Our target was the DUF1934 domain-containing protein from Catonella.

Target sequence: MNKNVKVSLSSYQKTDSGAEEIKVSAPGTYSLINGRHFVKYNEKTDDGKENKVLLKFEEKLLEMTKSGEAASTLVFEEGIKTEGSYRTPFGAFIITTDTKKLDVKIGKKNIFINLEYKLAIDGEFVADCKIYIELMF

Starting minibinder sequence: GVTEEEVERLAAIADFVAGDRIIGFPMDVYLMELARRLMEEVKDKDPEIYRLLKELYEKLLEEHERRQNR

Computed backbone of the complex, before any changes:
């Protein structure tokens, strides 16, 4: 059963080259199947195209898949280093996320997700990251 | 070793991520550090590849700074 949801996401990244904060607000759809939460929404890239985003999550596990001209899959499991990918037409990269915090709070009209992790690309540490997501029904 | 074809591929990736980037994914920072390390690897071995990598690095840095100043 699908419900409409408003997705509000803020992403903070700190690299050796500085810090960046990115905010996304978009309508999406939500479903709950066998204890797993599924959220779909679109986000705009810098050139005005769209990526399709799929969030799959449980209390201690979250997978974020983005599909467009590039594609990425990030997997977050609290206290664990997990492997994902970032793919372009010119090559693919192995992404490692070292998840320090994954907190999922489910309320009556909202779901809040608080995620903190370290990001590495092909084995090289690149960024300390925080993602905060609010799903509003 | 680093070949001209590999540098061309990295430049294509750099151009791709500059124009069509997945939001919140710091590929430009990674590519800058990769280019710097490859420059060190070829510095005393292949001056032409070194020059191509330096051009790539400088392009990435310019684009990164432009984005940071917006």
């Amino acid at each position: 059963m699908n419900k409409n949801v408003k997705v509000s996401l803020s992403s903070y990244q700190k690299t050796d080259s500085g810090a960046e904060e990115i905010k996304v607000s978009a309508p999406g759809t939500y479903s709950l199947i066998n204890g797993r939460h599924f959220v779909k929404y679109n986000e705009k890239t810098d050139d005005g195209k769209e990526n399709k985003v799929l969030l799959k999550f449980e209390e201690k596990l979250l997978e974020m898949t983005k599909s467009g001209e590039a594609a990425s899959t990030l997997v977050f499991e609290e206290g664990i280093k997990t492997e994902g990918s970032y793919r372009t037409p010119f090559g693919a990269f192995i992404i490692t996320t070292d998840t320090k915090k994954l907190d999922v709070k489910i309320g009556k009209k909202n779901i809040f997700i608080n995620l903190e992790y370290k990001l590495a690309i092909d084995g090289e540490f690149v960024a300390d990251c925080k993602i905060y997501i609010e799903l509003m029904f | 070793g680093v070949t001209e074809e590999e540098v061309e591929r990295l430049a294509a990736i750099a151009d791709f991520v500059a124009g069509d980037r997945i939001i919140g994914f710091p590929m430009d920072v990674y590519l800058m550090e990769l280019a710097r390390r490859l420059m060190e690897e070829v510095k005393d071995k292949d001056p032409e590849i070194y020059r191509l990598l330096k051009e790539l690095y400088e392009k990435l840095l310019e684009e990164h700074e432009r984005r940071q100043n917006r």

All structures and binding outcomes here were predicted by computer, and none was checked by experiment.

## Mutant 1

With Ile23Val/Tyr30Arg, both in the binder's second helix, predicted binding was about unchanged, so the start remained the running best. The pose shifted, and Val23 packed against target Tyr86, whereas isoleucine had made a backbone hydrogen bond to target Lys66. Arg30 lost target Phe93 but kept Ile121, Glu124 and Val126, perhaps because its long stem could partly replace the ring.

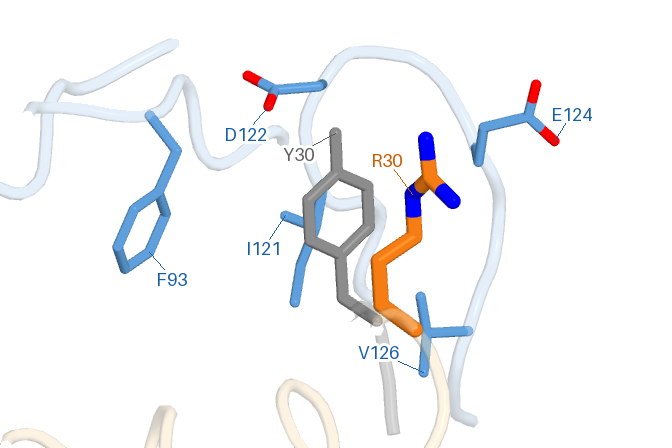
Tyr30Arg beside target Phe93, Ile121, Glu124 and Val126, with the old side chain gray, the new one orange and target residues blue. Throughout, dashed lines are the polar contacts of just the one model drawn; the text goes by what most predictions agree on, which may be fewer bonds.

## Mutant 2

Ala12Phe/His64Asn was predicted to bind worse, and was dropped. In the first helix, Phe12 lay against target Phe90, as alanine had. In the third, Asn64 lost the histidine's contact with target Ser17. Either crowding or that loss could have been responsible.

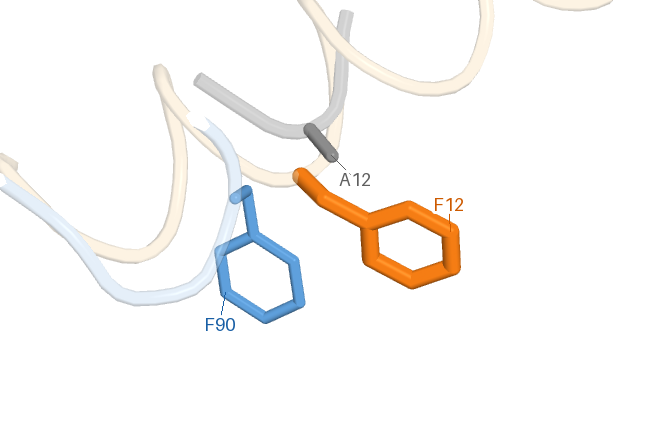
Ala12Phe beside target Phe90.

## Mutant 3

Val17Leu/Arg67Gly weakened the modelled interaction and was set aside. Leu17, in the first helix, packed against target Tyr86, which valine had only grazed. Gly67 gave up the arginine's faint contact with target Glu20, and flexible glycine may also have loosened the third helix.

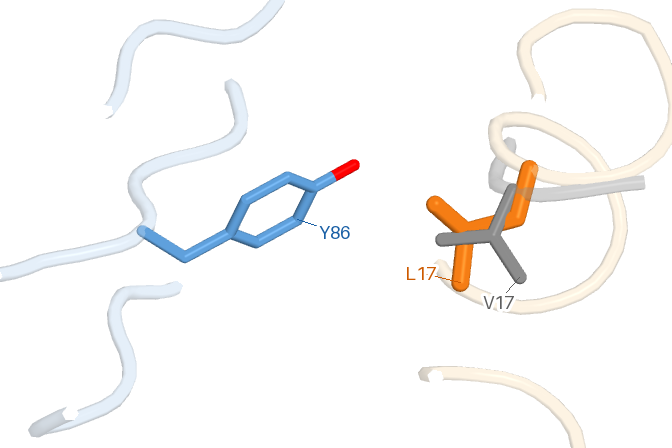
Val17Leu beside target Tyr86.

## Mutant 4

Ala12Leu, on its own, left predicted binding about level and was not kept. Leucine met the same target residue as alanine, Phe90, so extra bulk here apparently bought nothing.

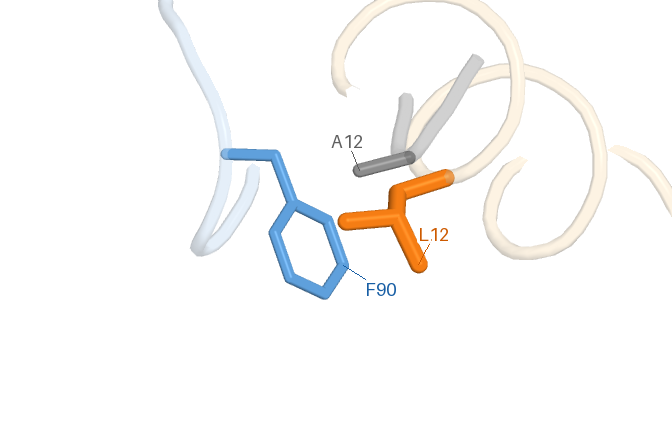
Ala12Leu beside target Phe90.

## Mutant 5

Ile13Phe/Glu33Ala was less likely to bind, by the model, and was discarded. In the first helix, Phe13 added target Thr88 to the existing Phe90 and Phe93 contacts. In the second, Ala33 removed a negative charge near target Glu124. Both sounded helpful, but binder Arg9 lost its hydrogen bond to the target Phe90 backbone, and binder Tyr30 left target Val126. Possibly the larger ring disturbed the fit.

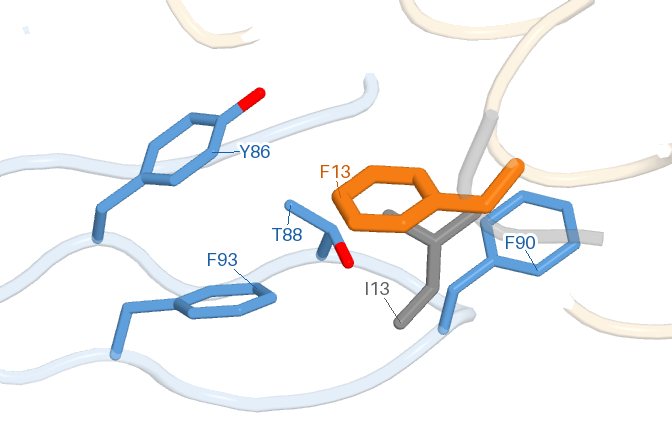
Ile13Phe among target Tyr86, Thr88, Phe90 and Phe93.

## Mutant 6

Met27Gln was predicted to bind far worse, and was dropped. From the second helix, methionine had packed against target Tyr86, Phe93 and Ile121, while glutamine kept only Tyr86. Here we could blame a lone mutation: a polar amide probably suited this hydrophobic patch poorly.

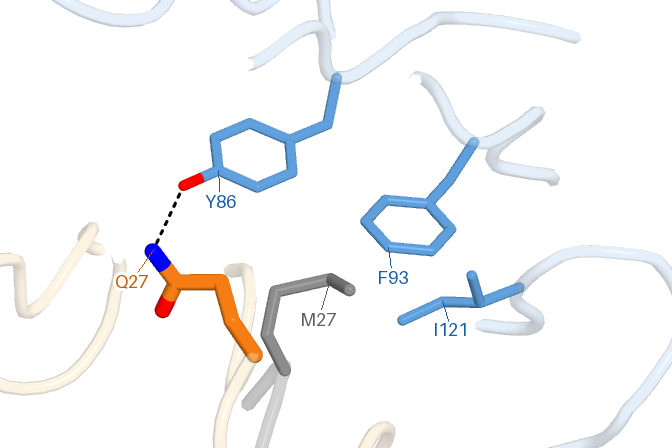
Met27Gln among target Tyr86, Phe93 and Ile121.

## Mutant 7

Pro26Tyr/Val29Leu, in the second helix, made little difference to the modelled interaction and was not adopted. Tyr26 gained packing on target Cys129 and a hydrogen bond to target Tyr117, but both new residues lost target Thr15. Gains and losses may have cancelled.

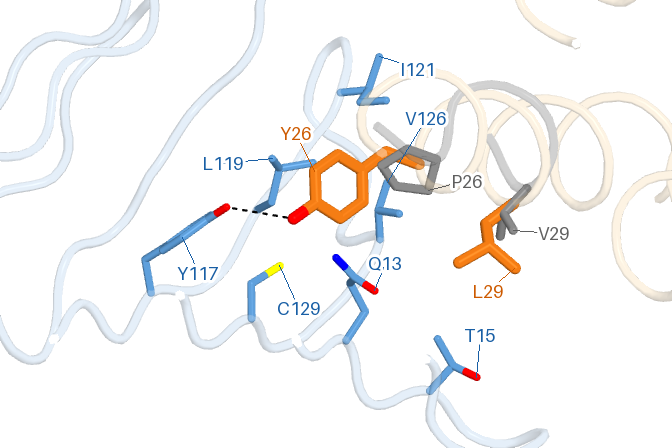
Pro26Tyr/Val29Leu near target Gln13, Thr15, Tyr117, Val126 and Cys129.

## Mutant 8

Arg21Pro was predicted to bind better and became the running best. In the loop before the second helix, arginine had formed salt bridges with target Glu20 and Asp46. Proline instead packed against target Ile22, Val24 and Glu43, its backbone hydrogen-bonding to target Ser11. The pose shifted, and the binder's own Ile22 reached target Gln13 and Ile131. Proline's rigidity plausibly favored this new seating.

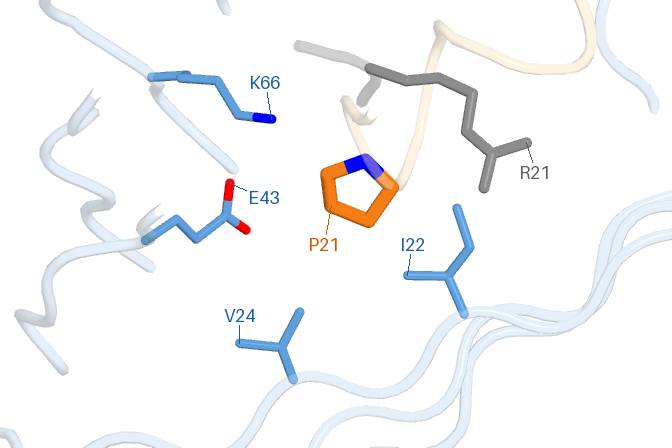
Arg21Pro near target Ile22, Val24, Glu43 and Lys66, with the old binder laid onto the new pose.

## Mutant 9

With Phe16Gly/Arg37Pro, the modelled interaction got weaker, so we stayed with mutant 8. In the first helix, phenylalanine had covered target Glu69, Ala70, Thr88, Pro89 and Phe90; glycine offered only a backbone hydrogen bond to target Tyr86. Pro37, in the second helix, lost the salt bridge to target Glu124. Both replacements also tend to destabilize helices.

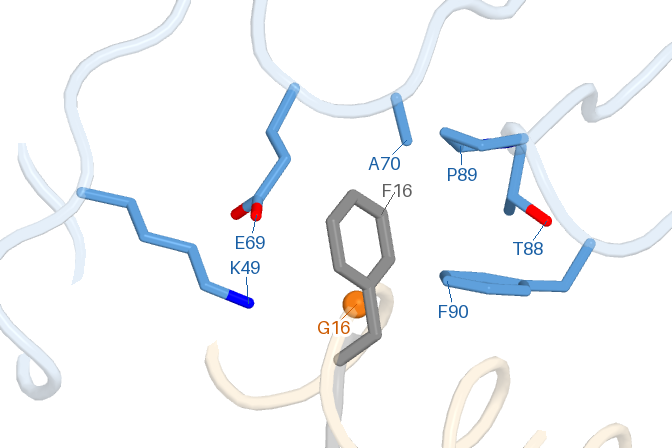
Phe16Gly near target Glu69, Ala70, Thr88, Pro89 and Phe90.

## Mutant 10

Ile23Met/Tyr30Ile was far less likely to bind, by the model, and was discarded. The pose moved again. Met23 traded target Tyr86, Ile95 and Ile121 for Met64 and Ile131, while the shorter Ile30 lost target Glu124 and Val126. Binder Pro21 also lost its hold on target Ser11, Ile22 and Val24, suggesting that the pair undid the loop's seating.

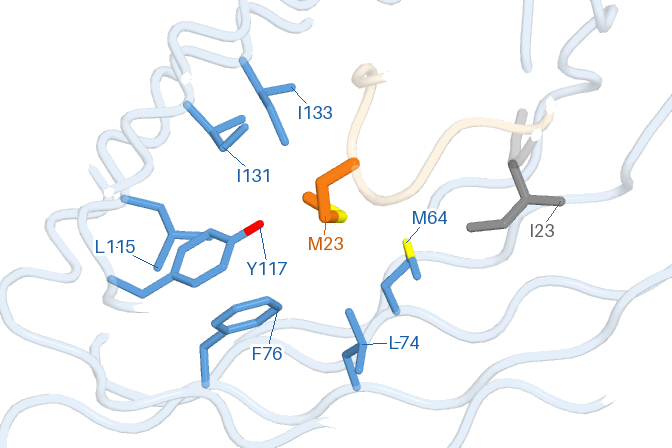
Ile23Met near target Met64, Leu74 and Ile131, with the old binder laid onto the new pose.

## Mutant 11

Pro21Asp/Phe25His was predicted to bind worse and went no further. Asp21 gained a salt bridge to target Lys66, but brought its negative charge close to target Glu43, where proline had packed. In the second helix, His25 kept most of the phenylalanine's packing and hydrogen-bonded to target Thr15 and Gly18. Charge repulsion or lost rigidity may have outweighed those bonds.

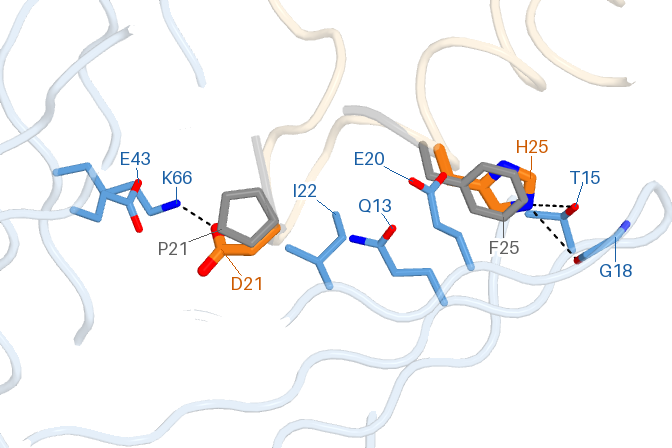
Pro21Asp/Phe25His near target Thr15, Gly18, Glu43 and Lys66.

## Mutant 12

Gly19Lys/Gln68Ile strengthened the modelled interaction and took over as the running best. At the end of the first helix, glycine had merely brushed target Thr45, whereas lysine formed a salt bridge with target Asp46. In the third helix, Ile68 still packed against target Gly18 but lost the glutamine's hydrogen bond to the target Ala19 backbone. Charge pairing seemed the likelier benefit, though neither mutation was tested alone.

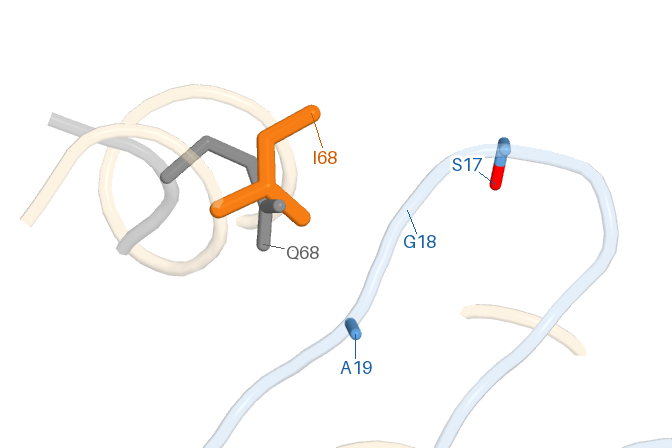
Gln68Ile beside target Ser17, Gly18 and Ala19.

## Mutant 13

For Phe16Leu/Lys19Arg, predicted binding hardly moved, and mutant 12 stayed in place. Leu16 kept target Glu69, Ala70 and Thr88 but lost Pro89 and Phe90. Arg19 packed against target Thr45 and Asp46 without the salt bridge. So neither the aromatic ring nor that particular bridge appeared essential.

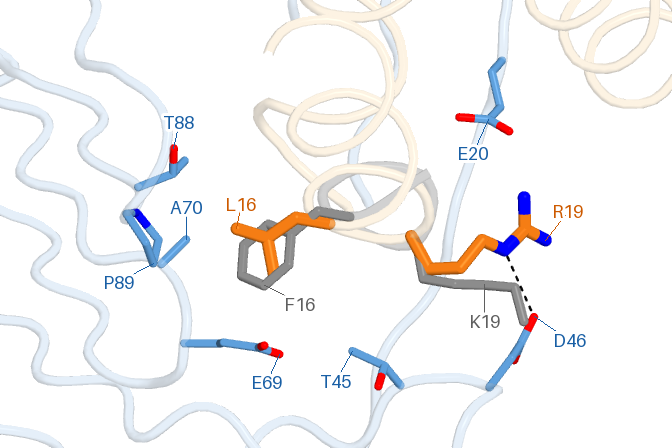
Phe16Leu/Lys19Arg near target Thr45, Asp46, Glu69, Ala70 and Thr88.

## Mutant 14

Ile13Leu/Phe25Arg made the modelled interaction far weaker, and was dropped. Leu13 kept target Phe90 and Phe93 and added Thr88. Arg25 formed a salt bridge with target Glu20 but abandoned Gln13, Thr15, Gly18 and Ala19, which the ring had covered. That lost packing was the likelier cause, although changing binder Ile13 had also accompanied a decline in mutant 5.

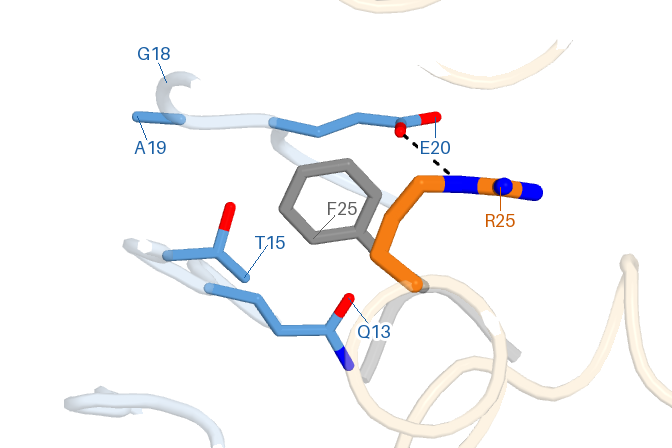
Phe25Arg near target Gln13, Thr15, Gly18, Ala19 and Glu20.

## Mutant 15

Phe16Val/Ile22Gln was more likely to bind, by the model, and became the running best. Val16 kept all the phenylalanine's packing partners except target Pro89. At the start of the second helix, Gln22 left target Met64 and Ile131, kept the backbone hydrogen bond to target Gln13, and added side-chain bonds to target Ser11 and Gln13. Binder Lys19 moved its salt bridge to target Asp47. The amide plausibly suited its polar neighbors, but the pair shared the credit.

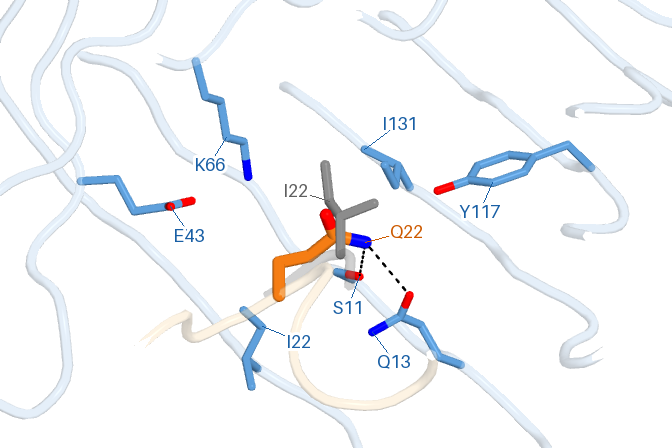
Ile22Gln near target Ser11, Gln13, Ile22 and Ile131.

## Mutant 16

Arg9Leu/Gln22Leu was predicted to bind worse and was not kept. In the first helix, Leu9 still touched target Phe90 but lost the hydrogen bond to its backbone. Leu22 exchanged the glutamine's side-chain hydrogen bonds for packing on target Leu9 and Met64. This fitted a preference for glutamine at 22, though losing the arginine may also have mattered.

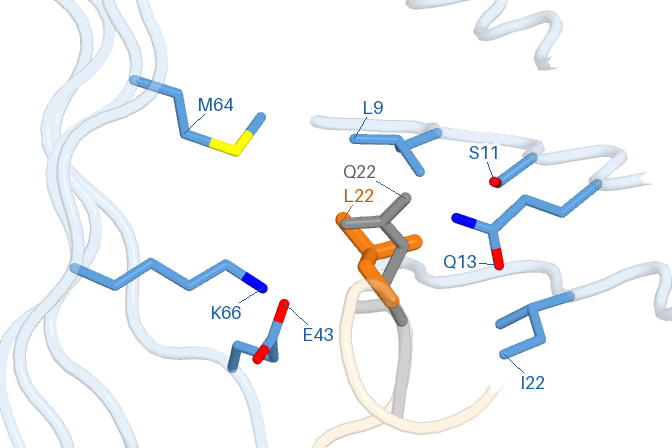
Gln22Leu near target Leu9, Ser11, Gln13 and Met64.

## What the predictions favored

The overall best was mutant 15, carrying Phe16Val/Gly19Lys/Arg21Pro/Ile22Gln/Gln68Ile. It had a confidently modelled interface and was predicted to bind far better than the start.

Final sequence: GVTEEEVERLAAIADVVAKDPQIGFPMDVYLMELARRLMEEVKDKDPEIYRLLKELYEKLLEEHERRINR

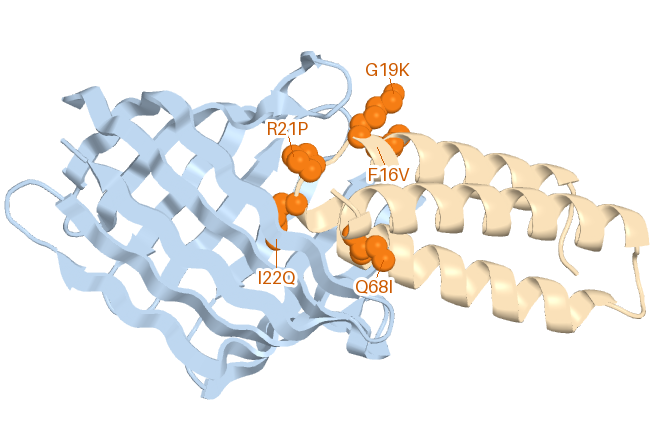
The whole final complex, with the target pale blue, the binder pale orange and side chains that differ from the start as orange spheres.

So what did this target want? The predictions favored hydrophobic cover over its Tyr86, Phe90, Phe93 and Ile121, supplied by binder Ile13, Ile23, Tyr30 and, most clearly, Met27. They also favored rigid proline at binder position 21. On evidence from paired mutations, they favored a ring at 25 against target Gln13 through Glu20, glutamine at 22 facing target Ser11 and Gln13, and a positive side chain at 19 near target Asp46 and Asp47. Binder position 16 accepted hydrophobic side chains of several sizes, and alanine sufficed at 12.

They argued against a polar residue at binder position 27 and, more tentatively, against a negative charge near target Glu43, glycine or proline in place of helical contact residues, and trading broad packing for a salt bridge.